The target was an excisionase family DNA binding protein from Rhodobacterales.

Target sequence: MEQFDDMLTPREWCKKLQKSGAIISERALRTKAREHGQFYALGRAMMLSADHVEKLLTLDAANSKRAD

Starting antibody Fv, numbered sequentially along each chain: VH: EVKLVESGGGLVQPGGSLRLSCATSGFNFKFSDMAWVRQPPGKALEWLAFIFELNGKYTTDYSASVKGRFTISRDNSQSILYLQMNTLRAEDSATYYCARFDVIEPDKTYWGQGTLVTVSA VL: QVLMTQTPLSLPVSLGDQASISCRSSQSLLNSDDITYLEWYLQKPGQSPKLLIYKASDRASGVPDRFSGSGSGTDFTLKISRVEAEDLGVYYCFQGFQNPFTFGGGTKLEIK

Co-folded model of the target and the binder:
């Protein structure tokens, strides 16, 4: 189950980014990923690549219409 | 309020086809993940088919028991989910539920009341 | 597909008893984030299923704290500390980790 070597959950990404001095909450990252469709689903688990995270950090919420 | 209403069940002969519909309201259907689950009378729930939205595209997945015979689809303009069932067998007799079944958020799961399909000669 | 095995198939109880239901998966449901993607549903007579527990141990909104889930990996337990009449029905474990998703065979909680 190592086909996603560069993929981490939002919680794992937040821990990794905090070690690099970046500040973003797990909830914010998860919400942005869902709103912009920038994730891979491993069943219920949201998995984010480095490319997903890079895009999310640069994307504007105005590009998404996914709210209920 | 979230509402899901299945229809199109009934009596059908083995080898026949049937299309189930699930009319939805009270949520943003276009951006919602949807599933079909069945339950034979007095038997366990069985997951059948899933359609989920990602980046403007829809991905589908099926249980082995129905793959190749059943097709999940949707009409976003009418907010209707479909299940096309082909090559029906007696073992397909069940109550069929549609569900809003968010792939990521399990607490956003809502079920319809089901529609009965009976496959018999 | 991941096989989900529940025991017992039927669990007769008296009201006020503790109930314990087991579920085993044929493959691990544990992800790299130490979360186990196992859910429990209750189907009351004549009703559609309702979510009780997700992530093996988190209660869904409105679920009383007499329900608790535990376990990780492949072995899971649902406990009801004091069974009430409204708790009767069929309990299903469900794995949401590998497609296609799968339900267990169910455990019917019923009065002795």
């Amino acid at each position: 189950m190592e086909q996603f070597d560069d993929m981490l959950t939002p919680r794992e990404w937040c821990k990794k980014l905090q070690k690099s001095g970046a500040i973003i909450s797990e909830r914010a990252l998860r919400t942005k990923a869902r709103e912009h469709g920038q994730f891979y689903a491993l069943g219920r688990a949201m998995m984010l690549s480095a490319d997903h995270v890079e895009k999310l950090l640069t994307l504007d919420a105005a590009n998404s219409k996914r709210a209920d | 309020e979230v509402k899901l209403v299945e229809s199109g069940g009934g009596l059908v002969q083995p080898g026949g086809s049937l299309r189930l519909s699930c009319a939805t309201s009270g949520f943003n259907f276009k951006f919602s993940d949807m599933a079909w689950v069945r339950q034979p009378p007095g038997k366990a729930l069985e997951w059948l088919a899933f359609i989920f939205e990602l980046n403007g595209k829809y991905t589908t997945d099926y249980s082995a028991s129905v793959k190749g015979r059943f097709t999940i689809s949707r009409d976003n303009s009418q907010s209707i989910l479909y299940l096309q069932m082909n090559t029906l067998r007696a073992e397909d007799s069940a109550t069929y539920y549609c569900a809003r079944f968010d792939v990521i958020e399990p607490d956003k799961t809502y079920w319809g009341q089901g529609t009965l399909v009976t496959v018999s000669a | 597909q991941v096989l989900m095995t529940q025991t017992p198939l039927s669990l007769p109880v008296s009201l006020g008893d503790q109930a314990s239901i087991s579920c085993r998966s044929s493959q691990s449901l544990l992800n790299s984030d130490d979360i186990t993607y196992l859910e429990w549903y209750l189907q009351k007579p004549g009703q559609s299923p309702k979510l009780l527990i997700y992530k093996a141990s988190d209660r869904a909104s409105g679920v009383p704290d007499r329900f608790s889930g535990s376990g990780s990996g492949t072995d899971f337990t649902l406990k009801i500390s004091r069974v009430e009449a409204e708790d009767l029905g069929v309990y299903y474990c469900f794995q949401g980790f590998q497609n296609p998703f799968t339900f267990g065979g169910g455990t019917k909680l019923e009065i002795k």

All structures and binding effects described here were inferred by computation, not observed in experiments.

Trial 1 changed light Y to R at position 37 and light F to L at position 101. The variant underperformed the starting design in silico. Neither antibody could be placed reliably on the target, so contacts could not explain the loss of these aromatics in CDR-L1 and CDR-L3 being unfavorable.

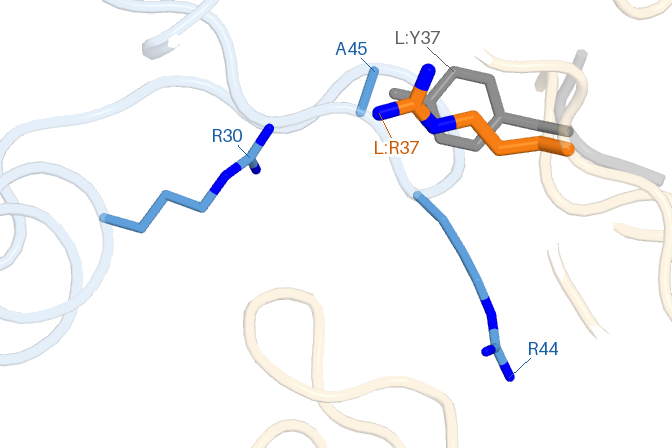
Light Y to R at position 37 near target R30, R44 and A45, with the old side chain gray, the new one orange and target residues blue. Each close-up shows one of several predicted models, with close polar atoms joined by dashes; the discussion ignores those that don't recur across predictions.

Trial 2 changed light S to V at position 32, and predicted affinity decreased. This removed a hydroxyl from CDR-L1, but the binding mode remained too uncertain to identify a partner for it.

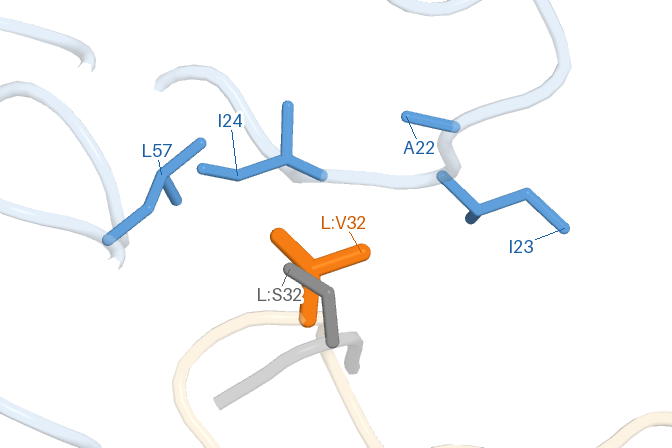
Light S to V at position 32 near target A22, I23, I24 and L57, with the old binder superposed on the new pose.

In trial 3, heavy E to D at position 105 came with light F to L at position 97. The pair outperformed the start in silico and became the best design so far. A credible pose emerged, with heavy D105 in CDR-H3 grazing target R44 and light L97 in CDR-L3 brushing target L42 and G43. The smaller side chains may have fitted this part of the target better, though neither was tested alone.

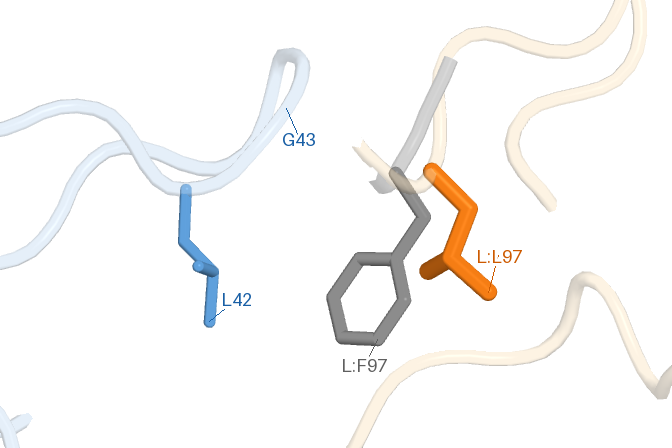
Light F to L at position 97 beside target L42 and G43.

Trial 4 changed heavy G to A at position 56, which decreased predicted affinity. The CDR-H2 glycine had lightly touched target G37, and with alanine the pose became uncertain. Glycine allows backbone angles that alanine disfavors, and the loop may have needed them.

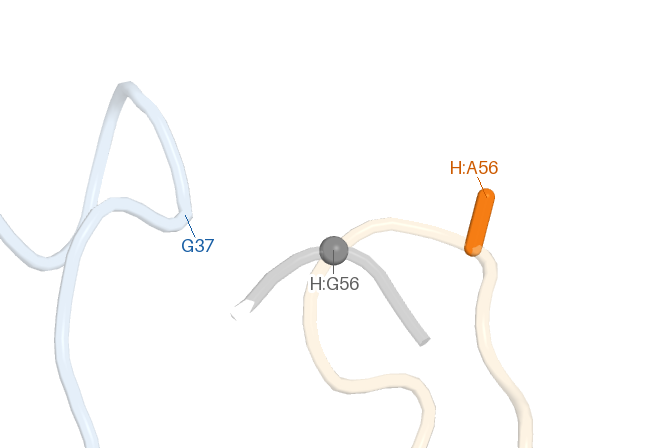
Heavy G to A at position 56 near target G37, superposed on the earlier pose.

Trial 5 combined heavy F to H at position 31, E to N at position 53 and G to A at position 56. It underperformed the best design so far in silico. Heavy F31 had rested against target R66, and heavy E53 had formed a salt bridge with it. The variant lacked that acid and had no dependable pose, but the alanine alone had already been unfavorable.

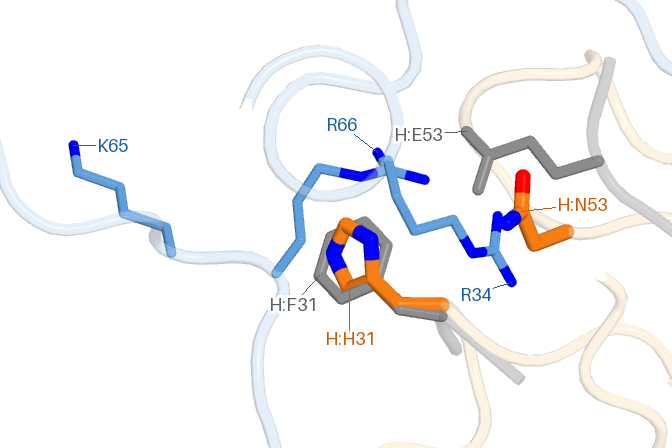
Heavy E to N at position 53 and F to H at position 31 near target R34, K65 and R66, superposed on the earlier pose.

Trial 6 changed CDR-H3 with heavy I to E at position 104, P to L at position 106 and T to V at position 109. Predicted affinity increased, and all three were kept. Heavy I104 had lain against target F39 and M46. The glutamate retained the M46 contact, formed a salt bridge with target R30 and hydrogen-bonded to the backbones of target R44 and M46. Heavy L106 leaned on target R44 as the proline had, and heavy V109 just reached it. Elsewhere, heavy F31, F52 and E53 gained packing, while salt bridges from heavy R100 to target D68 and heavy D102 to target R34 disappeared. Pairing an acid with target R30 plausibly helped, but its share was not isolated.

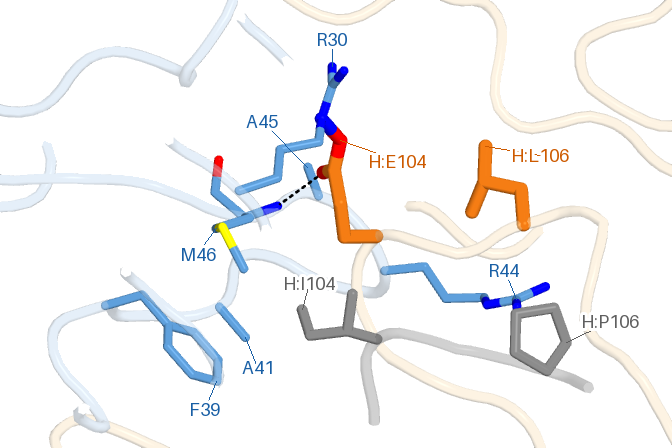
Heavy I to E at position 104 and P to L at position 106 among target R30, F39, A41, R44, A45 and M46.

With heavy Y to D at position 58 in trial 7, predicted affinity decreased sharply. This CDR-H2 tyrosine had no consistent target contact, yet the variant could not be positioned with confidence. The ring may have supported the loop itself.

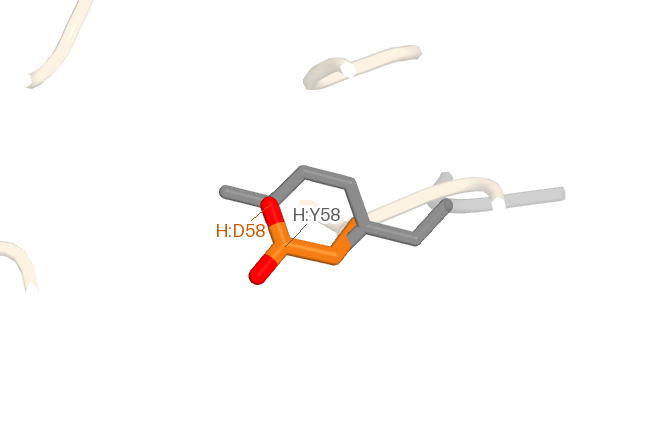
Heavy Y to D at position 58, with no target residue close enough to draw.

Trial 8 changed heavy D to P at position 33, heavy G to A at position 56 and light F to K at position 101. It underperformed badly in silico. Heavy D33 had formed a salt bridge with target R34, heavy G56 had a backbone hydrogen bond with target G37, and light F101 had sat against target G43 and R44. No reliable pose remained. Losing the acid, restricting two loops and putting lysine near an arginine could each have contributed.

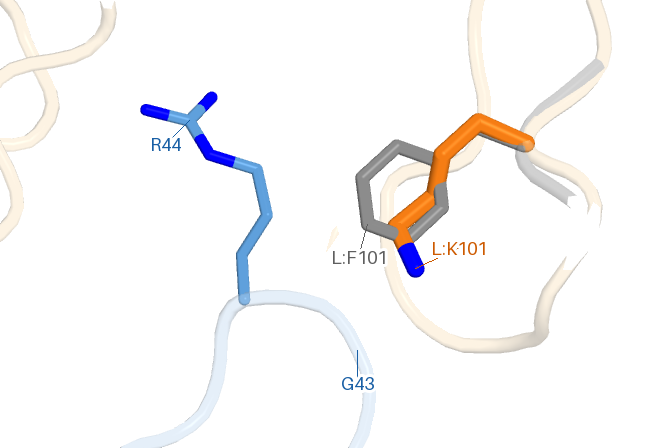
Light F to K at position 101 near target G43 and R44, superposed on the earlier pose.

Trial 9 paired heavy F to N at position 52 with light F to M at position 101. It outperformed the best design so far in silico and replaced it. Heavy N52 only skimmed target A41, where the ring had packed, while light M101 preserved the contacts with target G43 and R44. Heavy L54 shifted from target Y40 to F39, and heavy E53 lost its packing on F39 and its salt bridge with target R34. The contacts did not readily explain the gain, but neither ring appeared essential.

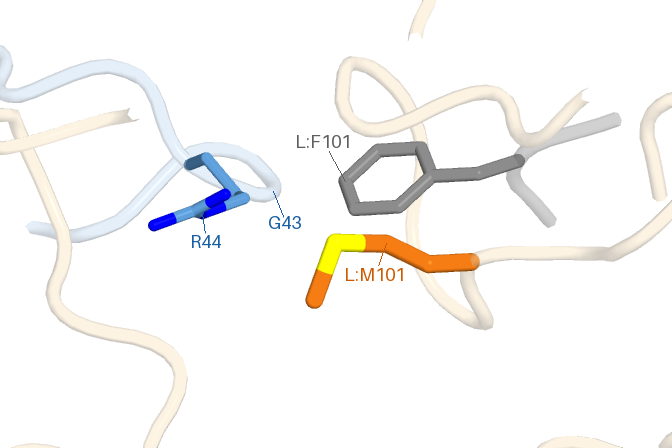
Light F to M at position 101 beside target G43 and R44.

Trial 10 changed heavy F to Q at position 31, E to V at position 53 and N to D at position 55. Predicted affinity decreased. Heavy Q31 kept the backbone hydrogen bond to target R34 and added a bond to the backbone of target E35, but no longer packed against R34. Heavy V53 grazed target G37 instead of R34 and F39, and heavy D55 lost the asparagine's contact with target H36. New contacts from heavy V103 to target R34 and A41 apparently did not offset the looser fit along this helix.

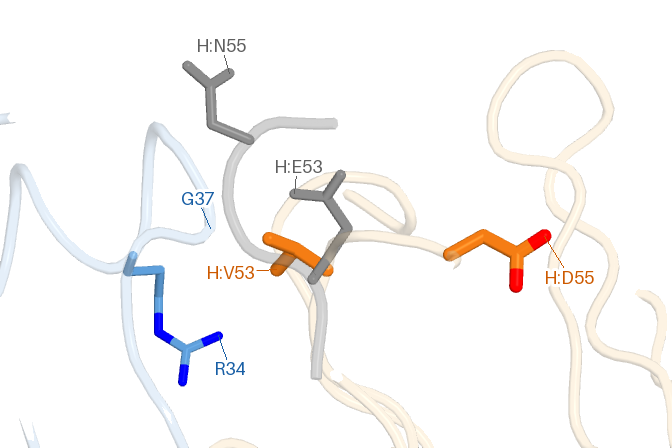
Heavy N to D at position 55 and E to V at position 53 near target R34 and G37, with the old binder superposed on the new pose.

In trial 11, the changes were heavy E to D at position 53, light S to D at position 32 and light L to I at position 97. The result was a large decrease in predicted affinity. Light S32 had hydrogen-bonded to target E12, whereas aspartate hardly touched it, perhaps because the acids repelled. Light I97 had less contact with target L42, and heavy D53 no longer reached target F39. Heavy E104 also lost its bonds to the target backbone and its packing on M46, although heavy D102 regained a salt bridge with target R34.

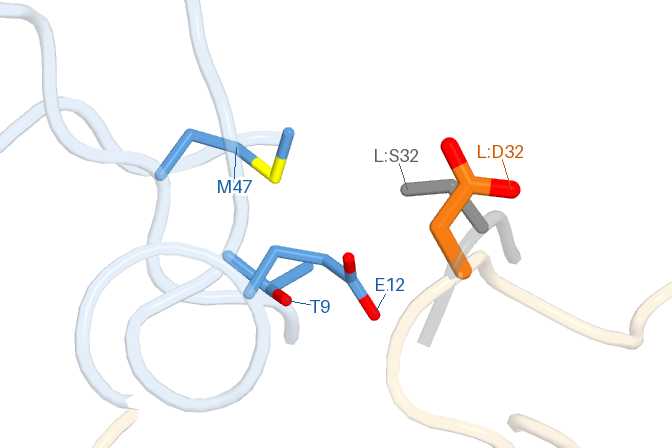
Light S to D at position 32 near target T9, E12 and M47.

Trial 12 changed heavy G to A at position 56 and light L to V at position 30, and underperformed in silico. Neither position contacted the target consistently, before or after. Heavy L54 left target F39 and light D33 lost a backbone hydrogen bond to target R11, while heavy V103 gained one to target R34. The effect seemed indirect, possibly through loop shape.

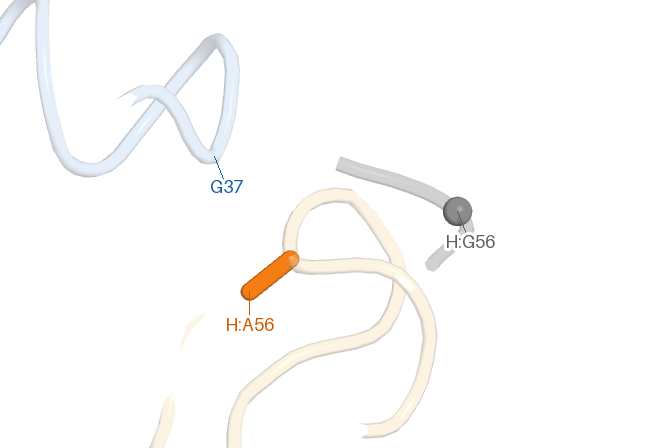
Heavy G to A at position 56 near target G37, with the old binder superposed on the new pose.

Trial 13 changed heavy K to Y at position 30 and E to W at position 104. Predicted affinity decreased steeply, and the pose became unreliable. Heavy K30 had no steady partner, but heavy E104 had engaged target R30, R44 and M46. Tryptophan could not supply the salt bridge and may have been too bulky, making it the likelier cause.

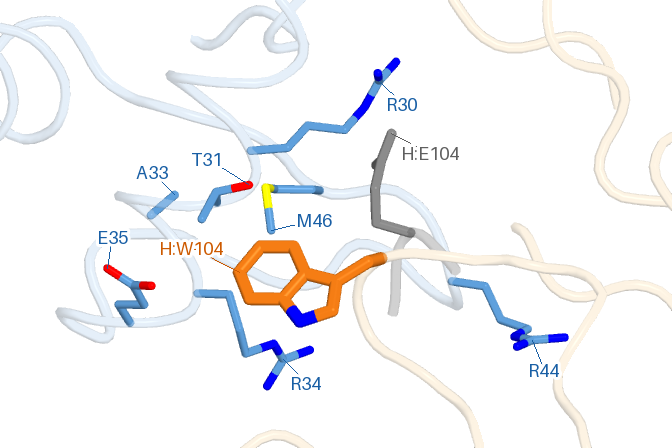
Heavy E to W at position 104 among target R30, R34, R44 and M46, superposed on the earlier pose.

Trial 14 applied heavy G to A at position 56 alone to the design from trial 9. It underperformed by a wide margin in silico. Neither residue held a target contact, and only the bond from light D33 to target R11 was lost. That hardly explained so large an effect, again suggesting a structural role for glycine.

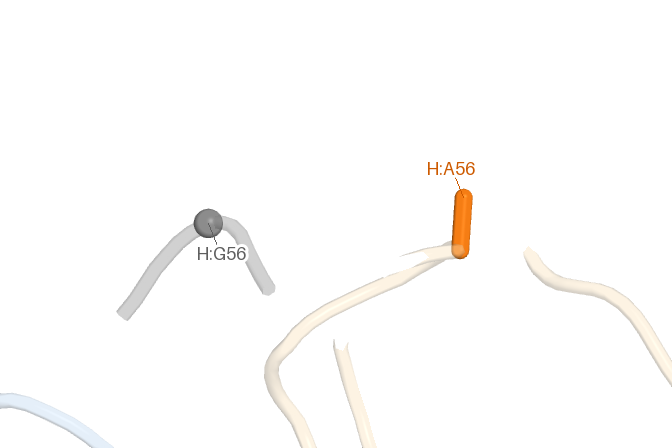
Heavy G to A at position 56, with the old binder superposed on the new pose and no target residue close enough to draw.

Light T to N at position 36, in trial 15, increased predicted affinity and was carried forward. This CDR-L1 position had no regular target contact with either residue. Nearby, light D33 gained packing against target E12, while heavy E104 lost its bond to the target M46 backbone and approached the like-charged target E26. An adjustment of CDR-L1 may have helped, but these mixed shifts gave no clear explanation.

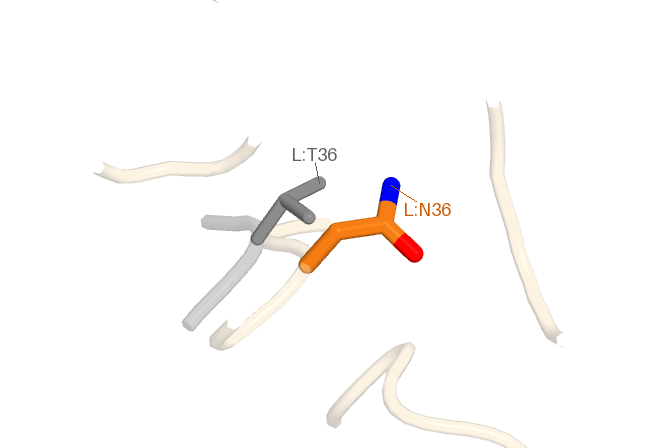
Light T to N at position 36, with no target residue close enough to draw.

Trial 16 changed heavy D to F at position 33, heavy D to N at position 102 and light S to Q at position 32. It strongly underperformed in silico. Heavy N102 kept the backbone hydrogen bond to target R44, and light Q32 still bonded to target E12. Heavy F33 traded the salt bridge with target R34 for packing on F39 and A41, while heavy F31 and N55 lost contact with target R34 and H36, respectively. Removing two acids from a binder facing several arginines was a plausible cause.

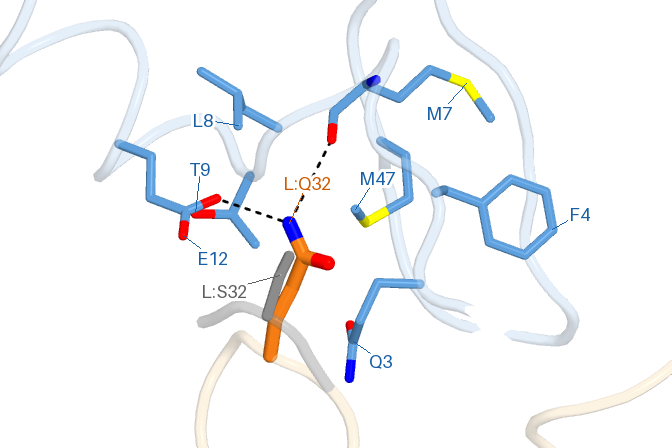
Light S to Q at position 32 near target T9, E12 and M47.

Trial 17 changed heavy V to R at position 103, heavy K to F at position 108 and light M to H at position 101. Predicted affinity decreased greatly, and no trustworthy pose was found. All three original residues had touched target R44: heavy K108 faintly, heavy V103 along with target M46, and light M101 along with target G43. A new arginine there may have brought both crowding and repulsion.

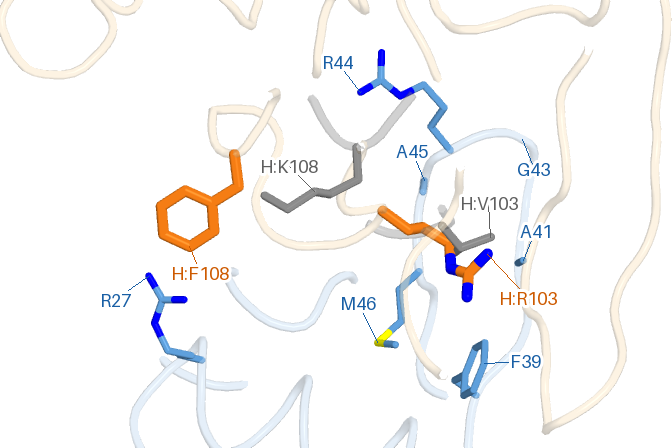
Heavy V to R at position 103 and K to F at position 108 near target F39, R44 and M46.

The best design overall came from trial 15 and far outperformed the start in silico, with a moderately confident interface. It carried heavy N52, E104, D105, L106 and V109, and light N36, L97 and M101.

Final sequence: VH: EVKLVESGGGLVQPGGSLRLSCATSGFNFKFSDMAWVRQPPGKALEWLAFINELNGKYTTDYSASVKGRFTISRDNSQSILYLQMNTLRAEDSATYYCARFDVEDLDKVYWGQGTLVTVSA VL: QVLMTQTPLSLPVSLGDQASISCRSSQSLLNSDDINYLEWYLQKPGQSPKLLIYKASDRASGVPDRFSGSGSGTDFTLKISRVEAEDLGVYYCFQGLQNPMTFGGGTKLEIK

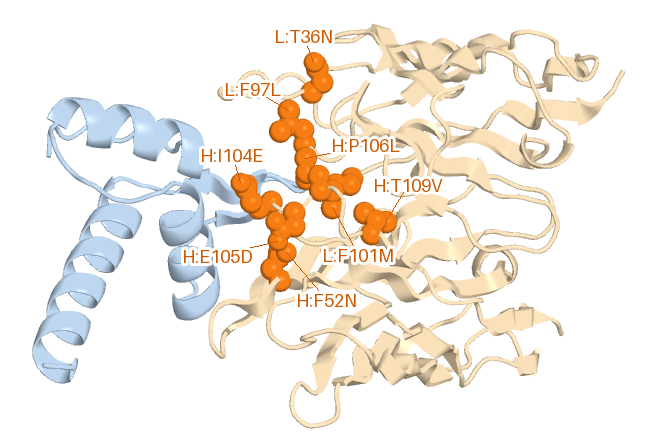
The final complex, with the target pale blue, the binder pale orange and side chains that differ from the start as orange spheres.

The predictions favored a binder that enclosed target R44. Heavy F101, V103 and L106 and light Y37 and M101 supplied aromatic or nonpolar packing, light E39 supplied a salt bridge, and the backbones of CDR-H3 and light G96 supplied hydrogen bonds. They also favored acids at heavy 33 and 104 for target R34 and R30. Around these sat hydrophobic contacts, from heavy F31 to target R34 and E35, heavy L54 to target F39 and light L97 to target L42. Neutral polar residues suited heavy 55 beside target H36 and light 32 beside target E12.

The predictions disfavored alanine at heavy 56 and aspartate at heavy 58, even without direct target contacts. Less certainly, because the changes came in groups, they argued against positive charges near target R44, an acid facing target E12, and removal of the acids paired with target R30 and R34.